# Binding the strands and tail of a peptidyl-prolyl isomerase

This site on a peptidyl-prolyl cis-trans isomerase from Planctomycetota poses a mixed chemical problem. Its strands display greasy side chains beside positively charged ones, and the neighbouring C-terminal tail is rich in proline, which has no backbone NH to donate to a hydrogen bond. A binder has to cover nonpolar surface without stranding the charges.

Target sequence: MNLGLNASRRHLLSLSCLATALLYCTGCSQLMPGPPAPAADADPEFTTTDSGLKYRILRQSDGVKPKPGQHVKVDYEGRLDDGTLFDSSYQKGTSAIFSLDDVVAGWTEGLRYVGEGGMIELEIPSELGYGAAGKPPTIPRDATLHFTVELIRVFPHPR

Starting 66-residue minibinder: SLESLMDEVLDEYPGLTDDDGEIVLMFLVIKQLKERGLLEKGDEEKKKFIRKYVREWIKRRREQNQ

Structure prediction before any mutation:
Amino acid sequence: MNLGLNASRRHLLSLSCLATALLYCTGCSQLMPGPPAPAADADPEFTTTDSGLKYRILRQSDGVKPKPGQHVKVDYEGRLDDGTLFDSSYQKGTSAIFSLDDVVAGWTEGLRYVGEGGMIELEIPSELGYGAAGKPPTIPRDATLHFTVELIRVFPHPR
Amino acid sequence: SLESLMDEVLDEYPGLTDDDGEIVLMFLVIKQLKERGLLEKGDEEKKKFIRKYVREWIKRRREQNQ
Repeated sequence: MNLGLNASRRHLLSLSCLATALLYCTGCSQLMPGPPAPAADADPEFTTTDSGLKYRILRQSDGVKPKPGQHVKVDYEGRLDDGTLFDSSYQKGTSAIFSLDDVVAGWTEGLRYVGEGGMIELEIPSELGYGAAGKPPTIPRDATLHFTVELIRVFPHPR
Repeated sequence: SLESLMDEVLDEYPGLTDDDGEIVLMFLVIKQLKERGLLEKGDEEKKKFIRKYVREWIKRRREQNQ
């Protein structure tokens, strides 16, 4: 029972705010889990490197930048030109750890431009990805790969 | 010899004793054993043993230090 009508009105307003918040949160949870929106300090345009890799920093960081031979802990999402999601740590519910020696060349190069704690967008031409062979059944021949990568941790660090 | 390799890697890279570092340590140890010719490509039984050894060794070290 809403005691004192004022409590009822505050209860109704509280329920209305909760319902609005729940619908807003429910709306967010109905989206596939994925990377956060670009930060306010995101680069407005892609940079093209000498290899043909294109990248854009989506969240700047002063943290350490990874080097070849190191490992990275990341959250990431990979899509084809048509928007098809082919890989996502967000959907798997756990971050991934990769050796930079064991990933496609576009990752090995591209992750050098982002600091630990940052986020980077990579557009990887097939020459720096899976090439003319692709990776059946998920990656077609000559596919350009579109990645968003949150760089969580770089290791190992020497003493 | 495996224990001494673990000590060498952790002396150089002391931050590899948490859960994420364990994964990297396993990779580095396996890579070193392959480079030294002490682990053949495709020897999954030895790899399984090495992973189990590294996991237990890290557990013991965490209990000693923390």

All structures and outcomes here are computed, and none has been checked by experiment. Each mutant is made from the working design, the best so far, and compared with it. Edited residues always belong to the binder.

## The binder's loop and second helix

Q: What happens with Gly15→Trp and Gly21→Phe? Gly15, in the loop, hydrogen-bonds through its backbone to target Arg153, while Gly21, in helix 2, grazes target Arg153 and Phe155.

A: The mutant scores below the starting design and is dropped. The model cannot place it reliably on the target. Two large rings may crowd spaces that suit glycine, though either edit could be responsible.

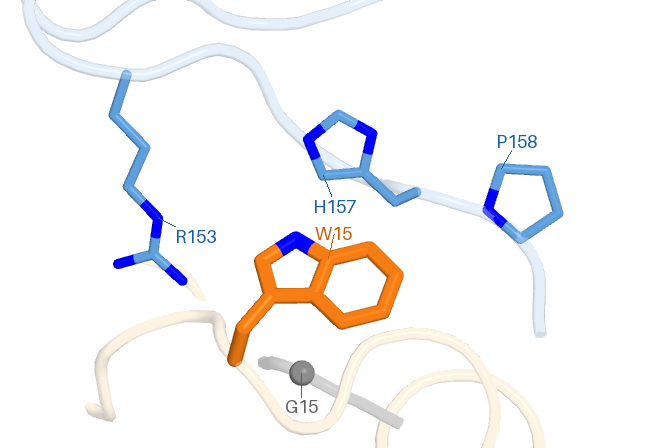
Gly15→Trp overlaid on the earlier pose near target Arg153, His157 and Pro158, with the old side chain gray, the new one orange and target residues blue. Throughout, dashed lines are the polar contacts of just the one model drawn; the text follows the consensus of the predictions, so the two can differ.

Q: What about Gly21→Asp alone, at that same light contact with target Arg153 and Phe155?

A: Predicted binding is worse, so Gly21 stays. An acid near arginine looks attractive, yet no dependable pose emerges to explain the loss. Perhaps this arrangement leaves little room for a side chain.

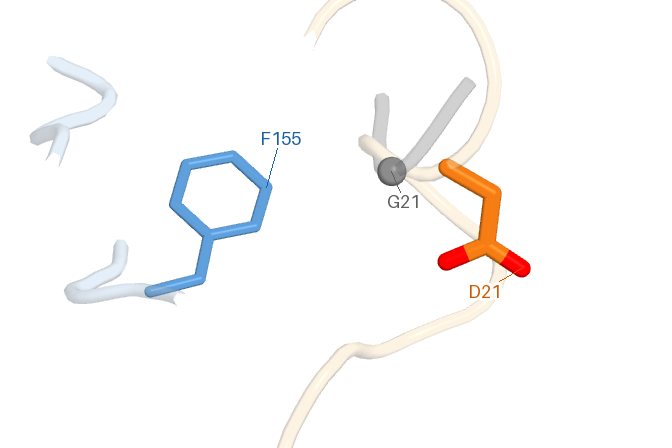
Gly21→Asp overlaid on the earlier pose beside target Phe155.

Q: How do Tyr13→His, Asp20→Gly and Phe27→Leu fare? Tyr13, in helix 1, lies against target Pro156, His157 and Pro158. In helix 2, Asp20 touches target Lys73, Ile97 and Phe155 and forms salt bridges with Lys73 and Arg153, while Phe27 rests on target His71.

A: This mutant is predicted to bind far more weakly and is discarded. Its placement is uncertain. Losing Asp20's charge pairs is a plausible cause, but the three edits cannot be separated.

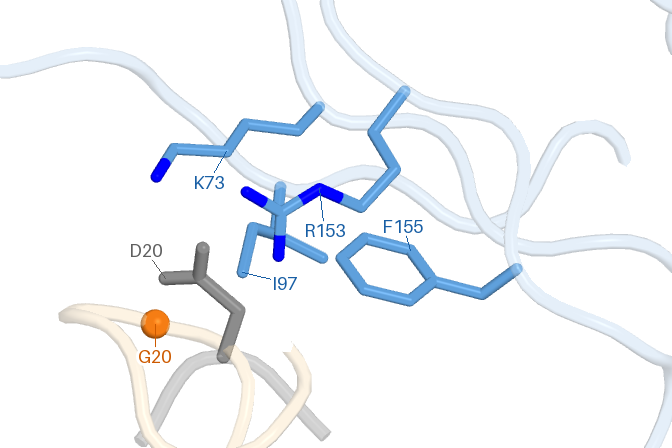
Asp20→Gly with target Lys73, Ile97, Arg153 and Phe155.

Q: What follows from Leu16→Pro, Asp18→Thr and Val24→Ala? In the loop, Leu16 covers target Phe155 and Pro156, and Asp18 pairs with target Arg153. Val24, in helix 2, sits on target His71 and Phe155.

A: The mutant scores far below the working design, which stands. No convincing complex forms in the model. Removing a salt bridge, trimming a nonpolar contact and constraining the loop with proline could each contribute.

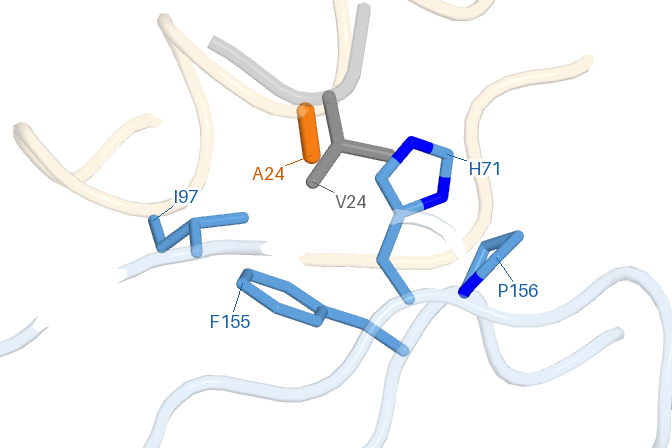
Val24→Ala overlaid on the earlier pose among target His71, Ile97, Phe155 and Pro156.

Q: What do Tyr13→Lys and Gly21→Ile do, where Tyr13 meets the target's tail and Gly21 skims its Arg153 and Phe155?

A: The pair is predicted to bind worse and is set aside, again without a trustworthy pose. Lysine adds positive charge near an already basic site, and branched isoleucine may fit poorly at position 21.

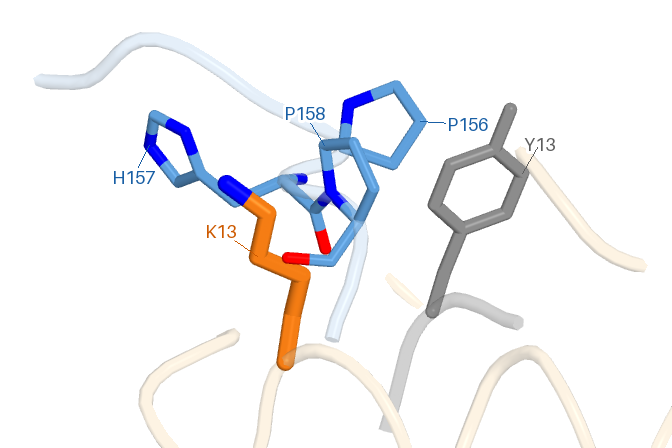
Tyr13→Lys overlaid on the earlier pose beside target Pro156, His157 and Pro158.

Q: How does helix 2 respond to Ile23→Met, Phe27→Arg and Leu28→Ala? Ile23 contacts target Ile97, Phe27 contacts target His71, and Leu28 only brushes target His71 and Pro156.

A: The mutant scores about level with the working design and is not kept. Met23 still touches Ile97, and Arg27 hydrogen-bonds to that target residue's backbone. Ala28 has no lasting contact, and binder Tyr13 loses target Pro156 and His157. Gains and losses may cancel, and a ring at position 27 appears dispensable.

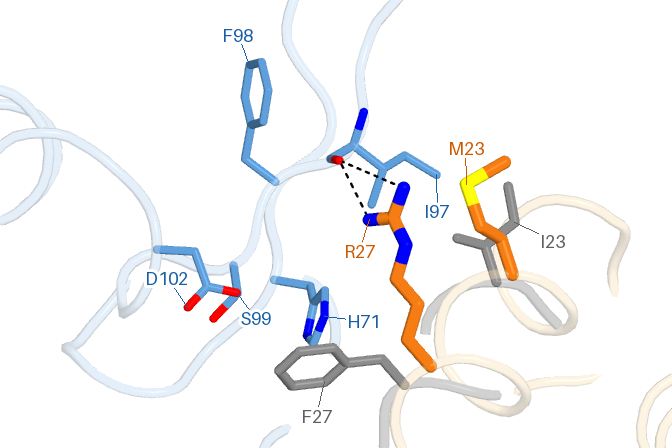
Phe27→Arg and Ile23→Met near target His71, Ile97 and Ser99.

## The first and third helices at the target's tail

Q: What comes of Tyr13→Leu alone, replacing the ring that lies on target Pro156, His157 and Pro158?

A: It is predicted to bind more tightly and becomes the working design. Leu13 itself makes no steady target contact, and the pose shifts. Binder Glu12 and Pro14 let go of target Arg159, and binder Leu16 leaves target Pro156. Instead, binder Leu28 reaches target Pro158, and helix 3 engages: Tyr53 hydrogen-bonds to the Pro158 backbone and Trp57 meets target Phe155. The gain probably comes from this new seating.

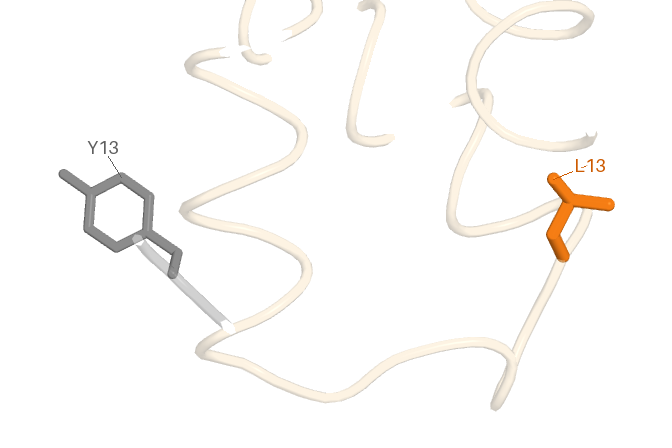
Tyr13→Leu with the old binder overlaid on the new pose and no target residue near enough to draw.

Q: What is the effect of Arg61→Met? Arg61, in helix 3, touches target Pro156 and sits close to the like charge of target Arg153.

A: The mutant scores above the working design and replaces it. Met61 keeps the Pro156 contact. Its long, neutral side chain likely preserves the packing while relieving repulsion.

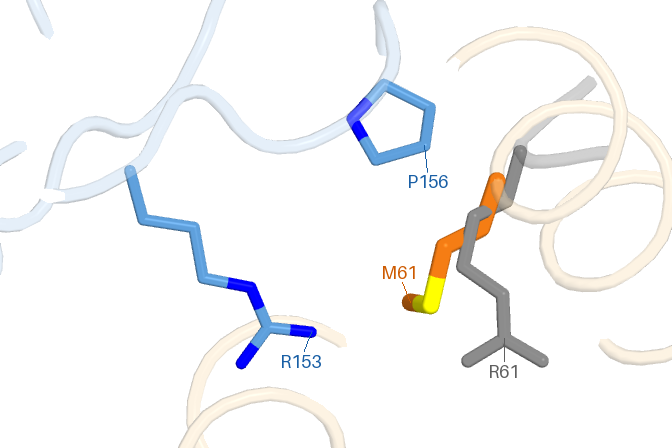
Arg61→Met beside target Arg153 and Pro156.

Q: Where do Pro14→Ser, Glu22→Arg and Trp57→Tyr lead? Pro14 and Glu22 have no stable target contacts. Trp57 lies on target Phe155 and Pro156 and hydrogen-bonds to the Pro156 backbone.

A: Predicted binding is better, and all three carry forward. Ser14 and Arg22 remain off the interface, while Tyr57 rests on target Pro156 and Pro158. Binder Glu56 and Arg60 also reach Pro158, and binder Leu28 trades it for target His157. Aromatic rings pack well against proline, so tyrosine may suit the tail, although its share of the gain is not isolated.

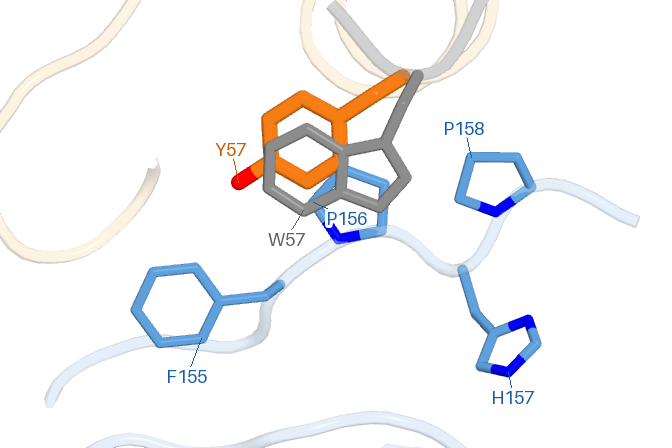
Trp57→Tyr with target Phe155, Pro156, His157 and Pro158.

Q: How do Val24→Ile, Tyr57→Phe and Arg60→Lys compare? Val24 touches target His71 and Phe155. Tyr57 and Arg60 both touch target Pro156 and Pro158, with Arg60 near the positive target Arg159.

A: The mutant is predicted to bind more weakly, so the working design holds. Ile24 adds target Ile97, Phe57 adds target Phe155, and Lys60 retains both prolines. These contacts do not explain the decline, but they show that touching more residues need not help.

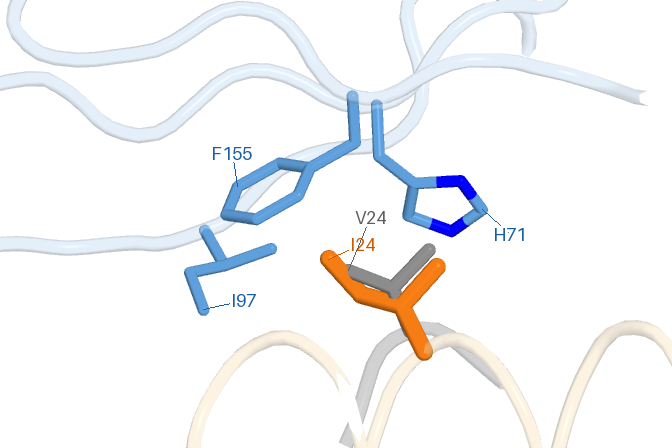
Val24→Ile among target His71, Ile97 and Phe155.

## The second and third helices across the site

Q: What results from Phe27→Ser and Leu28→Val? Phe27 now only grazes target His71, while Leu28 leans on target His71 and His157.

A: Together they score above the working design and are adopted. Ser27 touches His71 and hydrogen-bonds to it, and Val28 contacts target Pro158. Binder Tyr57 gains a hydrogen bond to the target Pro156 backbone, and binder Gln64 settles against that proline, while binder Tyr53, Glu56 and Tyr57 stop packing on Pro158. A small polar partner may suit the histidine better than a loosely placed ring.

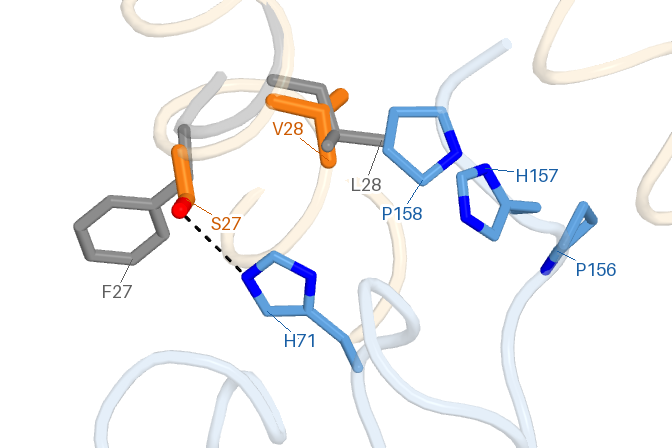
Leu28→Val and Phe27→Ser near target His71, His157 and Pro158.

Q: What about Asp20→Ala, Val28→Arg, Glu35→Gln and Tyr53→Phe? Asp20 bridges target Lys73 and Arg153 and touches target Ile97 and Phe155. Val28 contacts target Pro158, Tyr53 hydrogen-bonds to that proline's backbone, and Glu35 has no regular partner.

A: Predicted binding is far worse, and the edits are abandoned. The model finds no reliable pose. Both mutants lacking Asp20 fall steeply, which suggests the acid matters, but here an added positive charge and a missing hydroxyl could also be responsible.

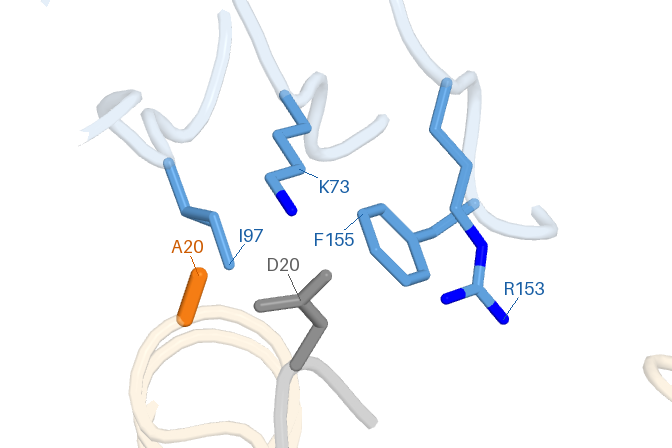
Asp20→Ala overlaid on the earlier pose with target Lys73, Ile97, Arg153 and Phe155.

Q: What do Val54→Thr and Glu56→Lys do in helix 3, where neither original residue is in steady contact with the target?

A: The mutant scores far below the working design and is not retained. Neither new residue contacts the target, but the pose moves. Binder Tyr53 and Tyr57 lose their hydrogen bonds to the tail's backbone, and Tyr57 leaves target Pro156, which binder Leu16 now touches. Threonine may unsettle the helix, or the charge reversal may disfavor its approach to the basic tail.

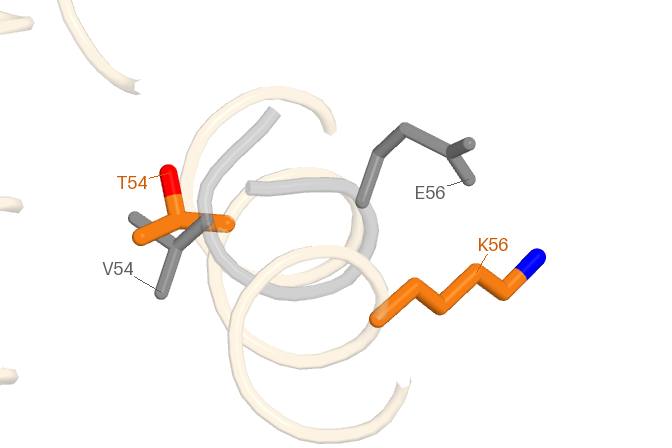
Val54→Thr and Glu56→Lys with the old binder overlaid on the new pose and no target residue within drawing range.

Q: How does Gly21→Asp fare in the present working design, where Gly21 just brushes target Phe155?

A: The score is essentially unchanged, and glycine stays. Asp21 forms a salt bridge with target Arg153, and binder Tyr53, Glu56 and Arg60 pack against target Pro158. However, binder Val28 loses Pro158, and binder Tyr57 and Arg60 lose hydrogen bonds to the tail's backbone. The same edit hurt the starting design, so its effect evidently depends on its surroundings.

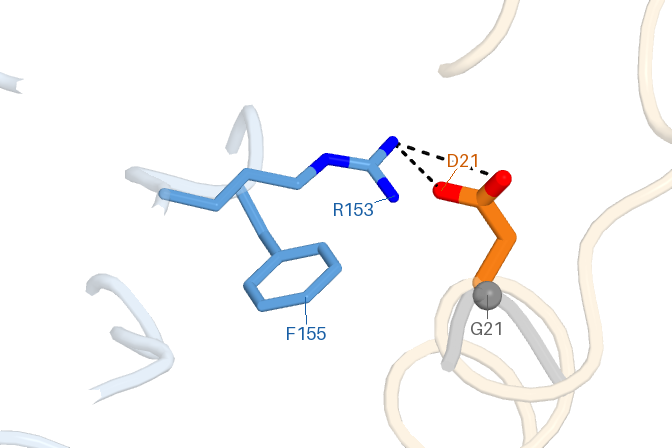
Gly21→Asp beside target Arg153 and Phe155.

Q: What happens with Ser4→Ala, Ser27→Gln and Tyr57→Phe? Ser4, in helix 1, is off the interface. Ser27 touches and hydrogen-bonds to target His71, and Tyr57 packs against target Pro156 and bonds to its backbone.

A: This combination is predicted to bind worse and is left behind. Ala4 makes no contact, and Gln27 keeps both His71 interactions. Phe57 exchanges Pro156 for target Phe155 and Pro158, and binder Tyr53, Glu56 and Arg60 replace Val28 on Pro158. Both Phe57 mutants decline, hinting that tyrosine's hydroxyl is useful, though neither tests it alone.

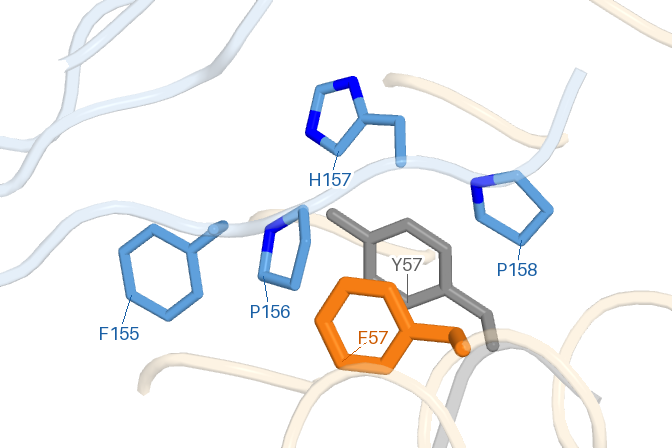
Tyr57→Phe with target Phe155, Pro156, His157 and Pro158.

Q: What comes of Asp7→Asn, Leu13→Phe, Gly21→Asp and Val28→Leu? Asp7 and Leu13 have no consistent target contacts, Gly21 skims target Phe155, and Val28 rests on target Pro158.

A: The mutant is predicted to bind more tightly and becomes the working design. Asn7 and Phe13 stay off the interface, Asp21 pairs with target Arg153, and Leu28 spans target His71 and His157. Binder Tyr53, Glu56 and Tyr57 gain packing on Pro158, while binder Tyr57 and Arg60 lose hydrogen bonds to the tail's backbone and binder Met61 leaves Phe155. Asp21 alone made no difference, so the gain presumably needs one or more of the accompanying edits.

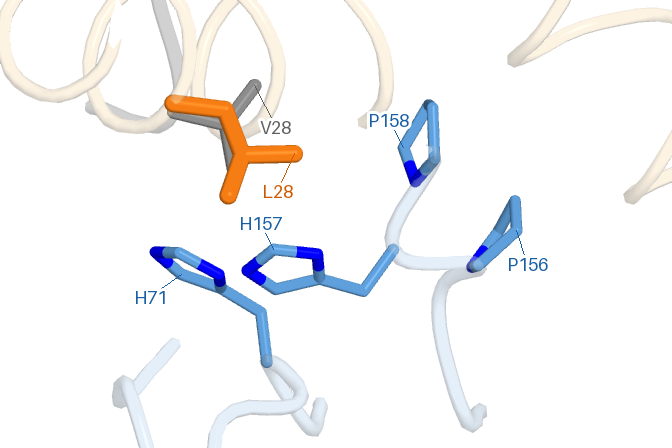
Val28→Leu among target His71, Pro156, His157 and Pro158.

## The whole interface

This last mutant is the best overall. It scores far above the start, and its predicted interface is confident.

Final binder: SLESLMNEVLDEFSGLTDDDDRIVLMSLVIKQLKERGLLEKGDEEKKKFIRKYVREYIKRMREQNQ

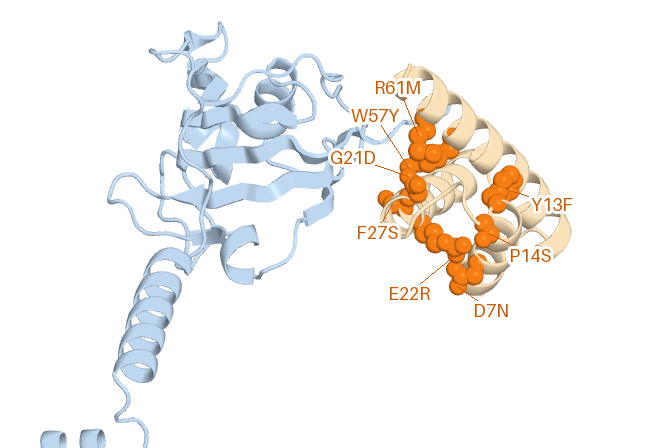
The final complex, with the target pale blue, the binder pale orange and side chains that differ from the start as orange spheres.

The predictions favor acids facing the target's basic strands: binder Asp18 and Asp21 against Arg153, and Asp20 against Lys73. Binder Lys31 supplies the opposite charge for target Asp101. Medium-sized nonpolar side chains cover the nearby surface, with binder Ile23 on Ile97, Val24 on His71 and Phe155, and Leu28 on His71 and His157. A small hydrogen-bonding residue, Ser27, suits target His71.

At the tail, the predictions favor helix 3 as the partner. Binder Tyr53, Glu56, Tyr57 and Arg60 enclose target Pro158, with the last two also covering Pro156. Binder Gln64 touches target Val64 and hydrogen-bonds to the backbone of target Val154.

Single edits argue against tyrosine at binder position 13 and against a positive charge at 61, near target Arg153. Combined edits suggest, less firmly, avoiding loss of the acids at 18 and 20, bulky nonpolar residues at 21, phenylalanine at 57, and the pairing of threonine at 54 with lysine at 56.